Biochemist: The target is the HTH-type transcriptional regulator TtgR from Burkholderiales: MARRTKEEALATRELILDAAERVFHQRGVSRTSLQEIAKDAGLTRGAIYWHFDNKGELFHAMMERVTLPMMARMTEITPDDEARPLDKIRRNTATALRQVATEPQVRRVFEIAMQKVEYVDEMQEMQQRKISGRNECMDDMQRLLQIAQQLGHIKADAHLRNATIGLFALVGGIKYNWLLDPQAFDLEAVGLATLDAYLAGLKTSSVV

The starting minibinder is: MLLSDLSPEDQRKLKRLAINALDFAFREAKKAGLSTASATDALREELKDFELNDEPKKKIERYIKVMERYYEREDEAKK

Modelled complex:
Amino acid sequence: MARRTKEEALATRELILDAAERVFHQRGVSRTSLQEIAKDAGLTRGAIYWHFDNKGELFHAMMERVTLPMMARMTEITPDDEARPLDKIRRNTATALRQVATEPQVRRVFEIAMQKVEYVDEMQEMQQRKISGRNECMDDMQRLLQIAQQLGHIKADAHLRNATIGLFALVGGIKYNWLLDPQAFDLEAVGLATLDAYLAGLKTSSVV
Amino acid sequence: MLLSDLSPEDQRKLKRLAINALDFAFREAKKAGLSTASATDALREELKDFELNDEPKKKIERYIKVMERYYEREDEAKK
Repeated sequence: MARRTKEEALATRELILDAAERVFHQRGVSRTSLQEIAKDAGLTRGAIYWHFDNKGELFHAMMERVTLPMMARMTEITPDDEARPLDKIRRNTATALRQVATEPQVRRVFEIAMQKVEYVDEMQEMQQRKISGRNECMDDMQRLLQIAQQLGHIKADAHLRNATIGLFALVGGIKYNWLLDPQAFDLEAVGLATLDAYLAGLKTSSVV
Repeated sequence: MLLSDLSPEDQRKLKRLAINALDFAFREAKKAGLSTASATDALREELKDFELNDEPKKKIERYIKVMERYYEREDEAKK
């Protein structure tokens, strides 16, 4: 593909993704058609189908613009992180909560993903993608807990998978409740306090 | 020029454009029949053609690594 044609395609793709964020946020994913997104973007129906085979693929691309940098940060474990894995969990959590609270695009995308999608009909395949993404995040978190256990920072008898599920559910639940009513509490402050209480239950008594 | 020299808003815009470009190129490679590994290798070769400072290049490489891991897992799930 010629460089100019590729640049034009990327610019149009940006318009489509921006329109998807607006229309999915307004109407929910299930009630939104690709034609409605095209209309919002000022584009033809054919232009959208050139870029995206279906609504599920468009939804995934919309999510990826926000989630890919977050996942990249979580995946990278430095030697300092290996020495202080619980601090890494805390930093990753703090950064994610702050982005949700302070970046309008991040908040909007998470509102759609957590509160405005039903995994039925043409969206059923996206449930498997959500599970895969969740499992990626949980695997990264569990690796840090495993390192913490090997170092004696958390109890030797802690069940790492159960702890990971609980931690993921805790952070997810705090985000979900905040997105329902963003004025109710300080997301980062409450989220980190709750995380700290959860991690305290896992820590060995001498490492408080 | 360092990424940190840009305003926070411009940094976010550049990040958005980079991710969109990566996703577009990856999906084009997959439509052409490339495996996930070959598609991400193609992205890495394109990255070498850009005259970027080390920090932006490292960030983009981390994005490619995450995409590779995610789509390899997705490929396994479809078997």

Structural biologist: All structures and binding effects here are computed predictions, not laboratory measurements.

Biochemist: With that design as the baseline, what does the first trial, binder swaps R69→Q/Y70→R, do?

Structural biologist: It is predicted to bind far worse. In the binder's third helix, R69 forms salt bridges with target E136 and D140, while Y70 rests against target H60 and S132. The variant has no reliable pose, and losing either the charge pairs or the ring could be responsible.

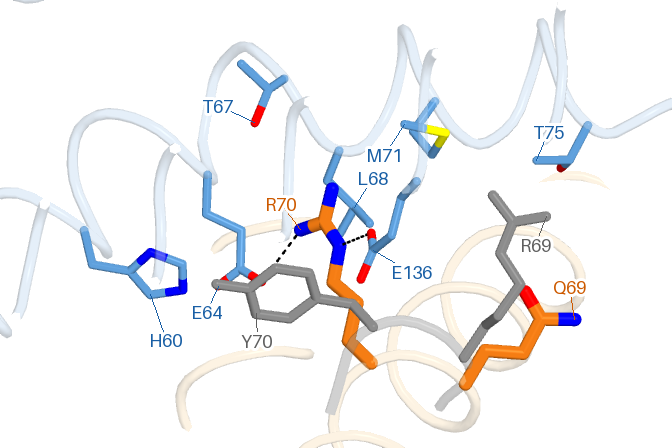
R69→Q/Y70→R near target H60, T75 and E136, with old side chains gray, new ones orange and target residues blue. Here and below, any dashes link polar atoms that lie close in one sampled model; a bond that most other predictions lack is treated as absent in the text.

Biochemist: And R62→K/Y70→D?

Structural biologist: That scores far below the baseline, with no dependable placement. Binder R62, also in helix 3, pairs with target E76, and lysine keeps that charge. Replacing the Y70 ring with a small acid looks more disruptive, though the swaps aren't separated.

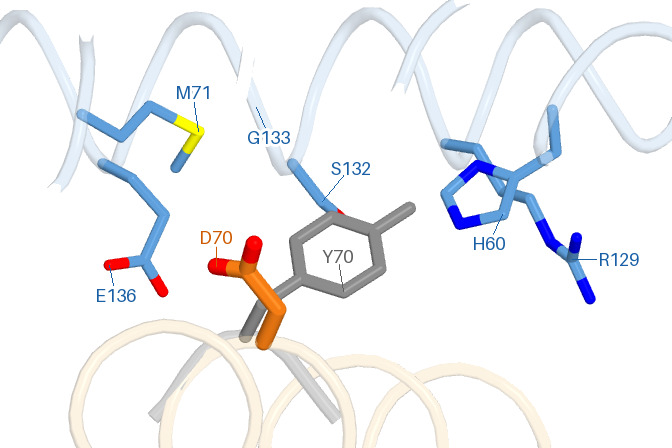
Y70→D, overlaid on the baseline pose, near target H60, R129 and S132.

Biochemist: What about R16→K/I19→F, in the first helix?

Structural biologist: The pair is predicted to be very damaging. Binder R16 bridges to target E14 and D18, and I19 nestles against target R65, L68 and P69. Lysine may lack the reach, or phenylalanine may be too bulky, but the pose is too uncertain to tell.

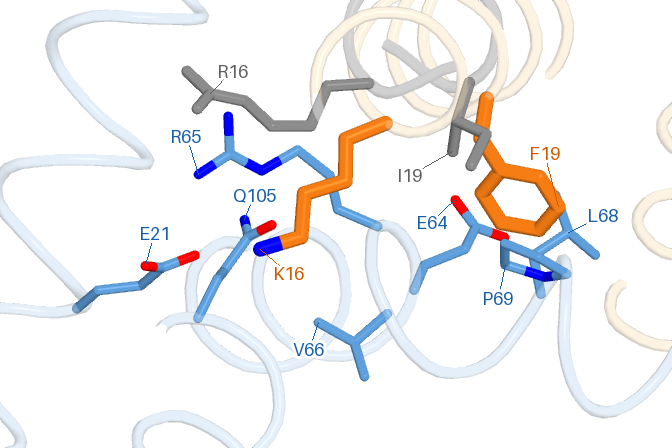
R16→K/I19→F, overlaid on the baseline pose, near target R65, L68 and P69.

Biochemist: Suppose those positions become R16→E/I19→W.

Structural biologist: Predicted binding is again much weaker, and no convincing complex emerges. Glutamate would face the target acids that arginine pairs with, and tryptophan would need still more room beside target L68 and P69.

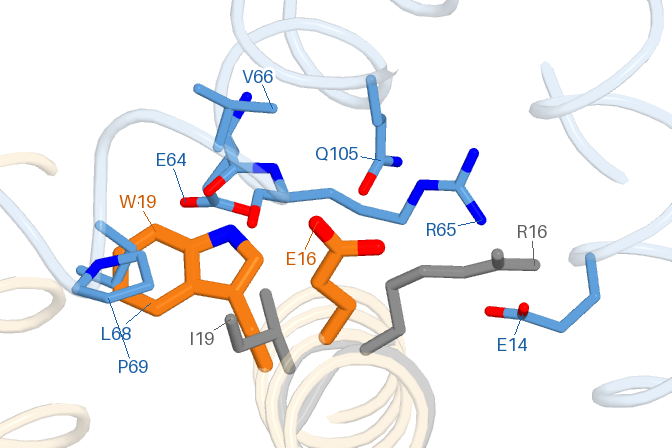
R16→E/I19→W, overlaid on the baseline pose, near target E14, L68 and P69.

Biochemist: How does K15→P/V66→P fare?

Structural biologist: It is predicted to be very harmful. Binder K15 touches target P69, and V66 sits against target L68, M71 and A72. The new arrangement is unresolved, but proline lacks the amide hydrogen that helices rely on, so helices 1 and 3 could both be distorted.

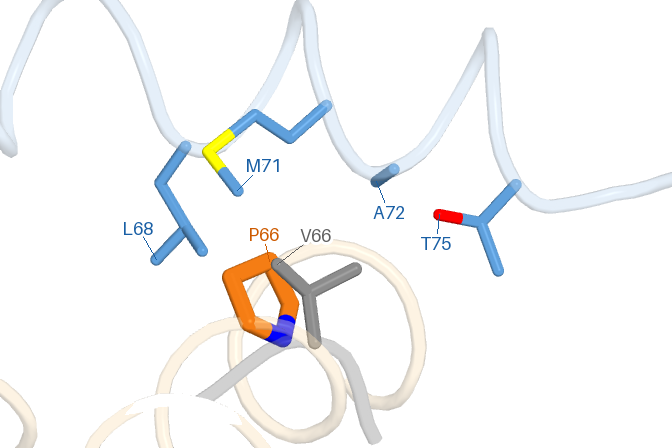
V66→P, overlaid on the baseline pose, near target L68, M71 and A72.

Biochemist: What happens with D23→N/Y63→F?

Structural biologist: It is predicted to bind worse. In helix 1, binder D23 pairs with target R13 but lies near the like-charged target E64. Asparagine gives up the salt bridge, hydrogen-bonds to E64 and touches target L68. In helix 3, binder Y63 covers target L68, P69 and A72, whereas phenylalanine keeps only A72. The pose also shifts, and binder R16 loses target E14, so the cost can't be assigned to one swap.

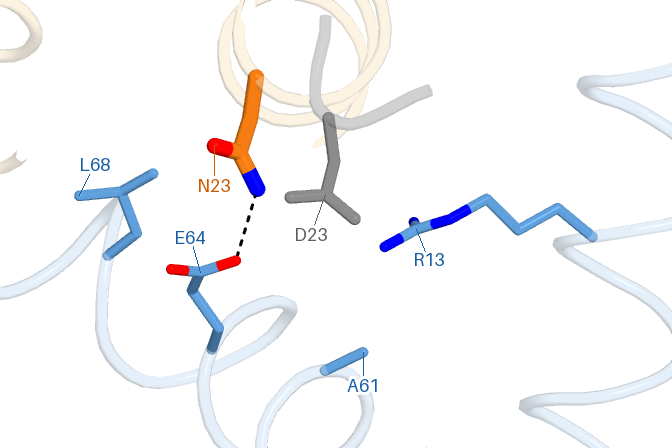
D23→N near target R13, E64 and L68.

Biochemist: And the trial with I19→F/K78→R?

Structural biologist: It scores far below the baseline and yields no trustworthy pose. Binder K78, near the C-terminus, has no persistent target contact, and arginine preserves its charge. That points to position 19, where a ring may not fit against target R65, L68 and P69.

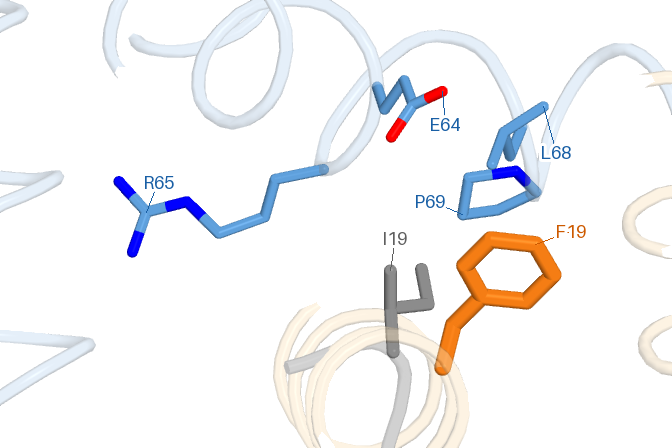
I19→F near target R65, L68 and P69.

Biochemist: What about R16→K/L17→I?

Structural biologist: This is predicted to bind much more weakly. Both binder residues meet target E14, R16 through charge and L17 through packing. Lysine offers fewer hydrogen-bond donors, and isoleucine suits helices less well, but without a credible pose the contacts don't explain so large a drop.

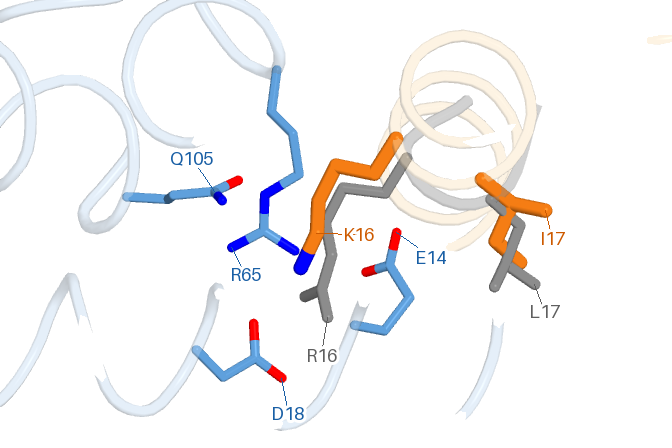
R16→K/L17→I near target E14, D18 and R65.

Biochemist: How does R27→D/K78→E come out?

Structural biologist: The prediction is that it is severely damaging, with the binder's position undetermined. Binder R27, in helix 1, lies near target R13 and R129 but pairs with target E57. Since binder K78 has no lasting partner, I suspect that turning the E57 attraction into repulsion outweighs any relief near the arginines.

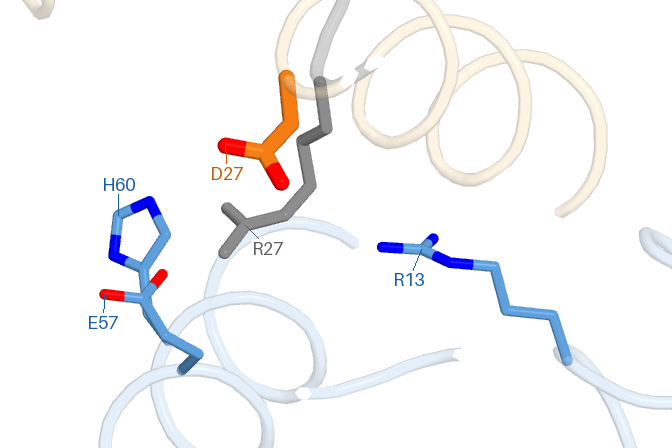
R27→D, overlaid on the baseline pose, near target R13, E57 and H60.

Biochemist: What does D23→S/E74→Y do?

Structural biologist: It is predicted to bind far more tightly and becomes the baseline. Binder S23 hydrogen-bonds to both target R13 and E64, without aspartate's charge conflict. In helix 3, binder position 74 trades a salt bridge with target R129 for a ring lying against Q128 and R129. Binder R27 and Y70 also gain hydrogen bonds to the target backbone, although R16 loses target E14. Either swap could drive the gain, and neutrality at 23 is no guarantee, since the asparagine variant scores poorly.

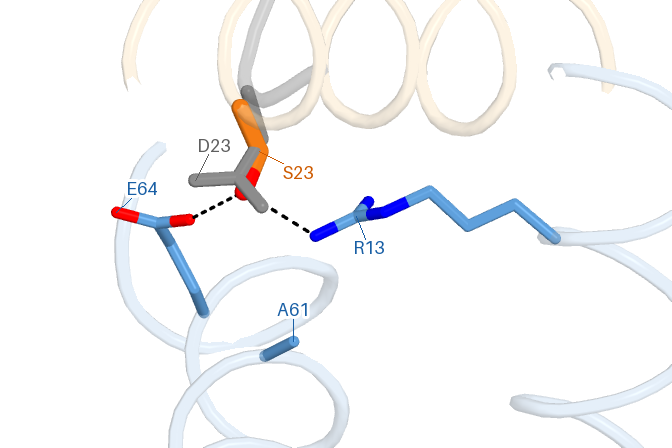
D23→S near target R13, A61 and E64.

Biochemist: On that baseline, what about A21→T/Y63→R?

Structural biologist: The pair is predicted to be very harmful, leaving no clear binding mode. Binder A21, in helix 1, touches target L10, where threonine may be cramped. Arginine at 63 would put a charge where the tyrosine ring covers nonpolar target L68, P69 and A72.

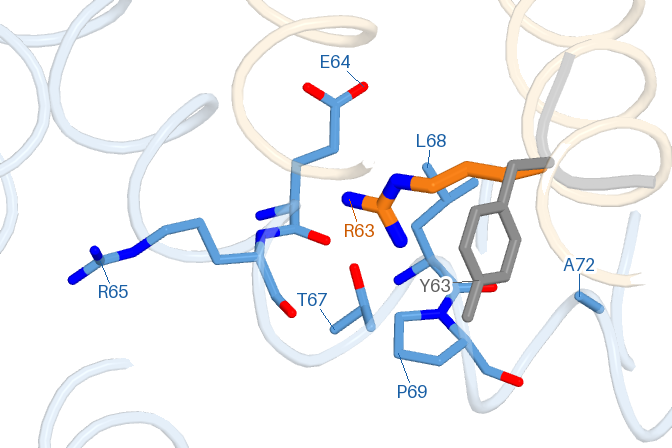
Y63→R, overlaid on the baseline pose, near target L68, P69 and A72.

Biochemist: And N20→V/F24→Y?

Structural biologist: It is predicted to be tolerated, scoring about level, so the baseline stays. In helix 1, binder N20 hydrogen-bonds to target R13, E14 and the L10 backbone. Valine loses those bonds but still touches R13 and E14, adding target R65. Tyrosine at 24 keeps the ring's contacts with target K6, A9, L10, R13 and W50, and reaches H51. Extra packing may offset the lost bonds.

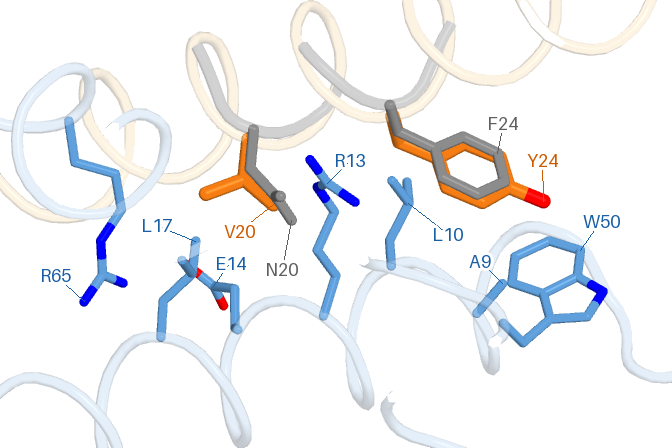
N20→V/F24→Y near target L10, R13, E14 and W50.

Biochemist: What comes of N20→Y/Y74→Q?

Structural biologist: It scores far below the baseline, with no settled pose. Binder position 20 accommodates compact asparagine or valine, but tyrosine may crowd target R13 and E14. Glutamine at 74 also removes the ring from target Q128 and R129.

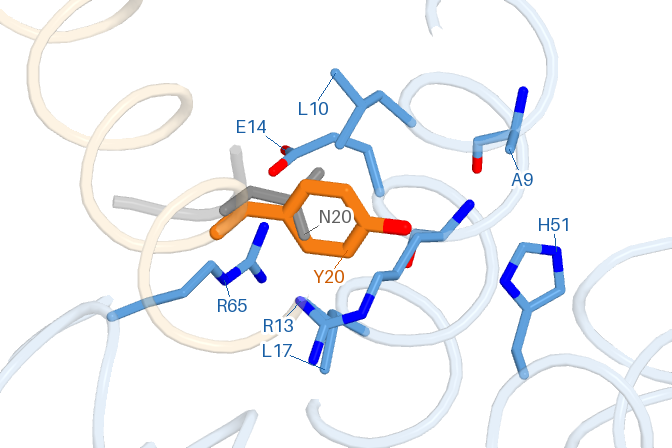
N20→Y, overlaid on the baseline pose, near target L10, R13 and E14.

Biochemist: And R73→M/Y74→Q?

Structural biologist: Predicted binding is far worse, and the placement is unreliable. Binder R73, in helix 3, forms salt bridges with target E136 and D139, which methionine cannot. Both variants with Y74→Q fare badly, consistent with the ring mattering, but each carries another plausible cause.

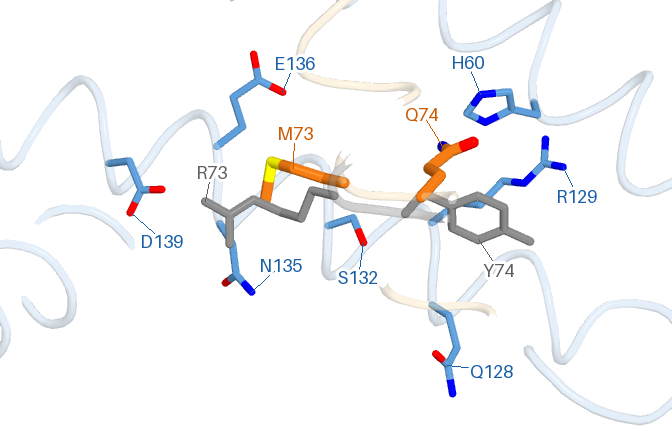
R73→M/Y74→Q near target Q128, R129, E136 and D139.

Biochemist: What about R12→T/I19→V?

Structural biologist: It is predicted to bind better and becomes the baseline. In helix 1, binder R12 rests against target E103, which threonine only grazes. Valine keeps isoleucine's contacts with target E64, R65, L68 and P69. Binder R16 regains its salt bridge with target E14, and R62 hydrogen-bonds to the target T75 backbone. Smaller side chains may let the helix seat better, but neither swap is isolated.

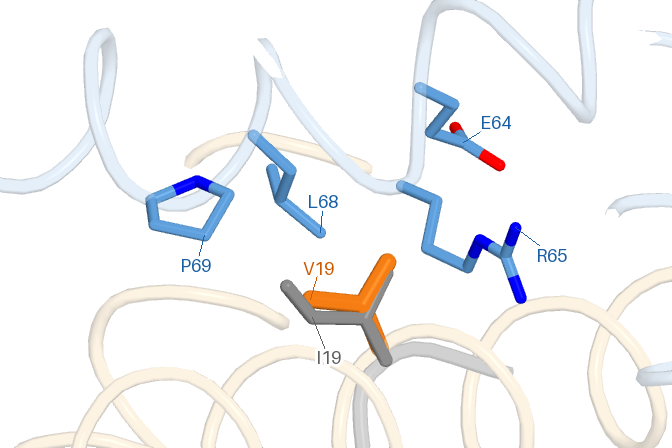
I19→V near target E64, R65, L68 and P69.

Biochemist: Which design is best overall?

Structural biologist: That one, carrying R12→T/I19→V/D23→S/E74→Y. It scores far above the start, with a confidently predicted interface: MLLSDLSPEDQTKLKRLAVNALSFAFREAKKAGLSTASATDALREELKDFELNDEPKKKIERYIKVMERYYERYDEAKK

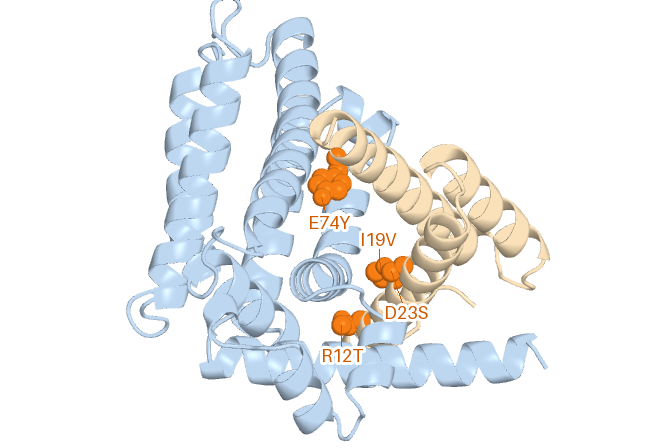
The final complex, with the target pale blue, the binder pale orange and side chains that differ from the start as orange spheres.

Biochemist: So what does this target want from a binder?

Structural biologist: The predictions favor an interface carried by helices 1 and 3, though paired swaps make each position's role an inference. Binder V19, Y63 and V66 cover the nonpolar patch around target L68, with a compact side chain preferred at 19. Binder position 20 suits a modest size, and 23 a small neutral hydrogen-bonder beside target E64. Aromatic rings are favored at binder 24, against target L10 and W50, and at 70 and 74, around target R129.

Binder arginines at 16, 27, 69 and 73 meet the target's acids, including E14, E57, E136, D139 and D140. The predictions argue against removing or reversing those charges, placing large rings at 19 or 20, putting charged residues at 63 or 70, and introducing prolines into the contact helices.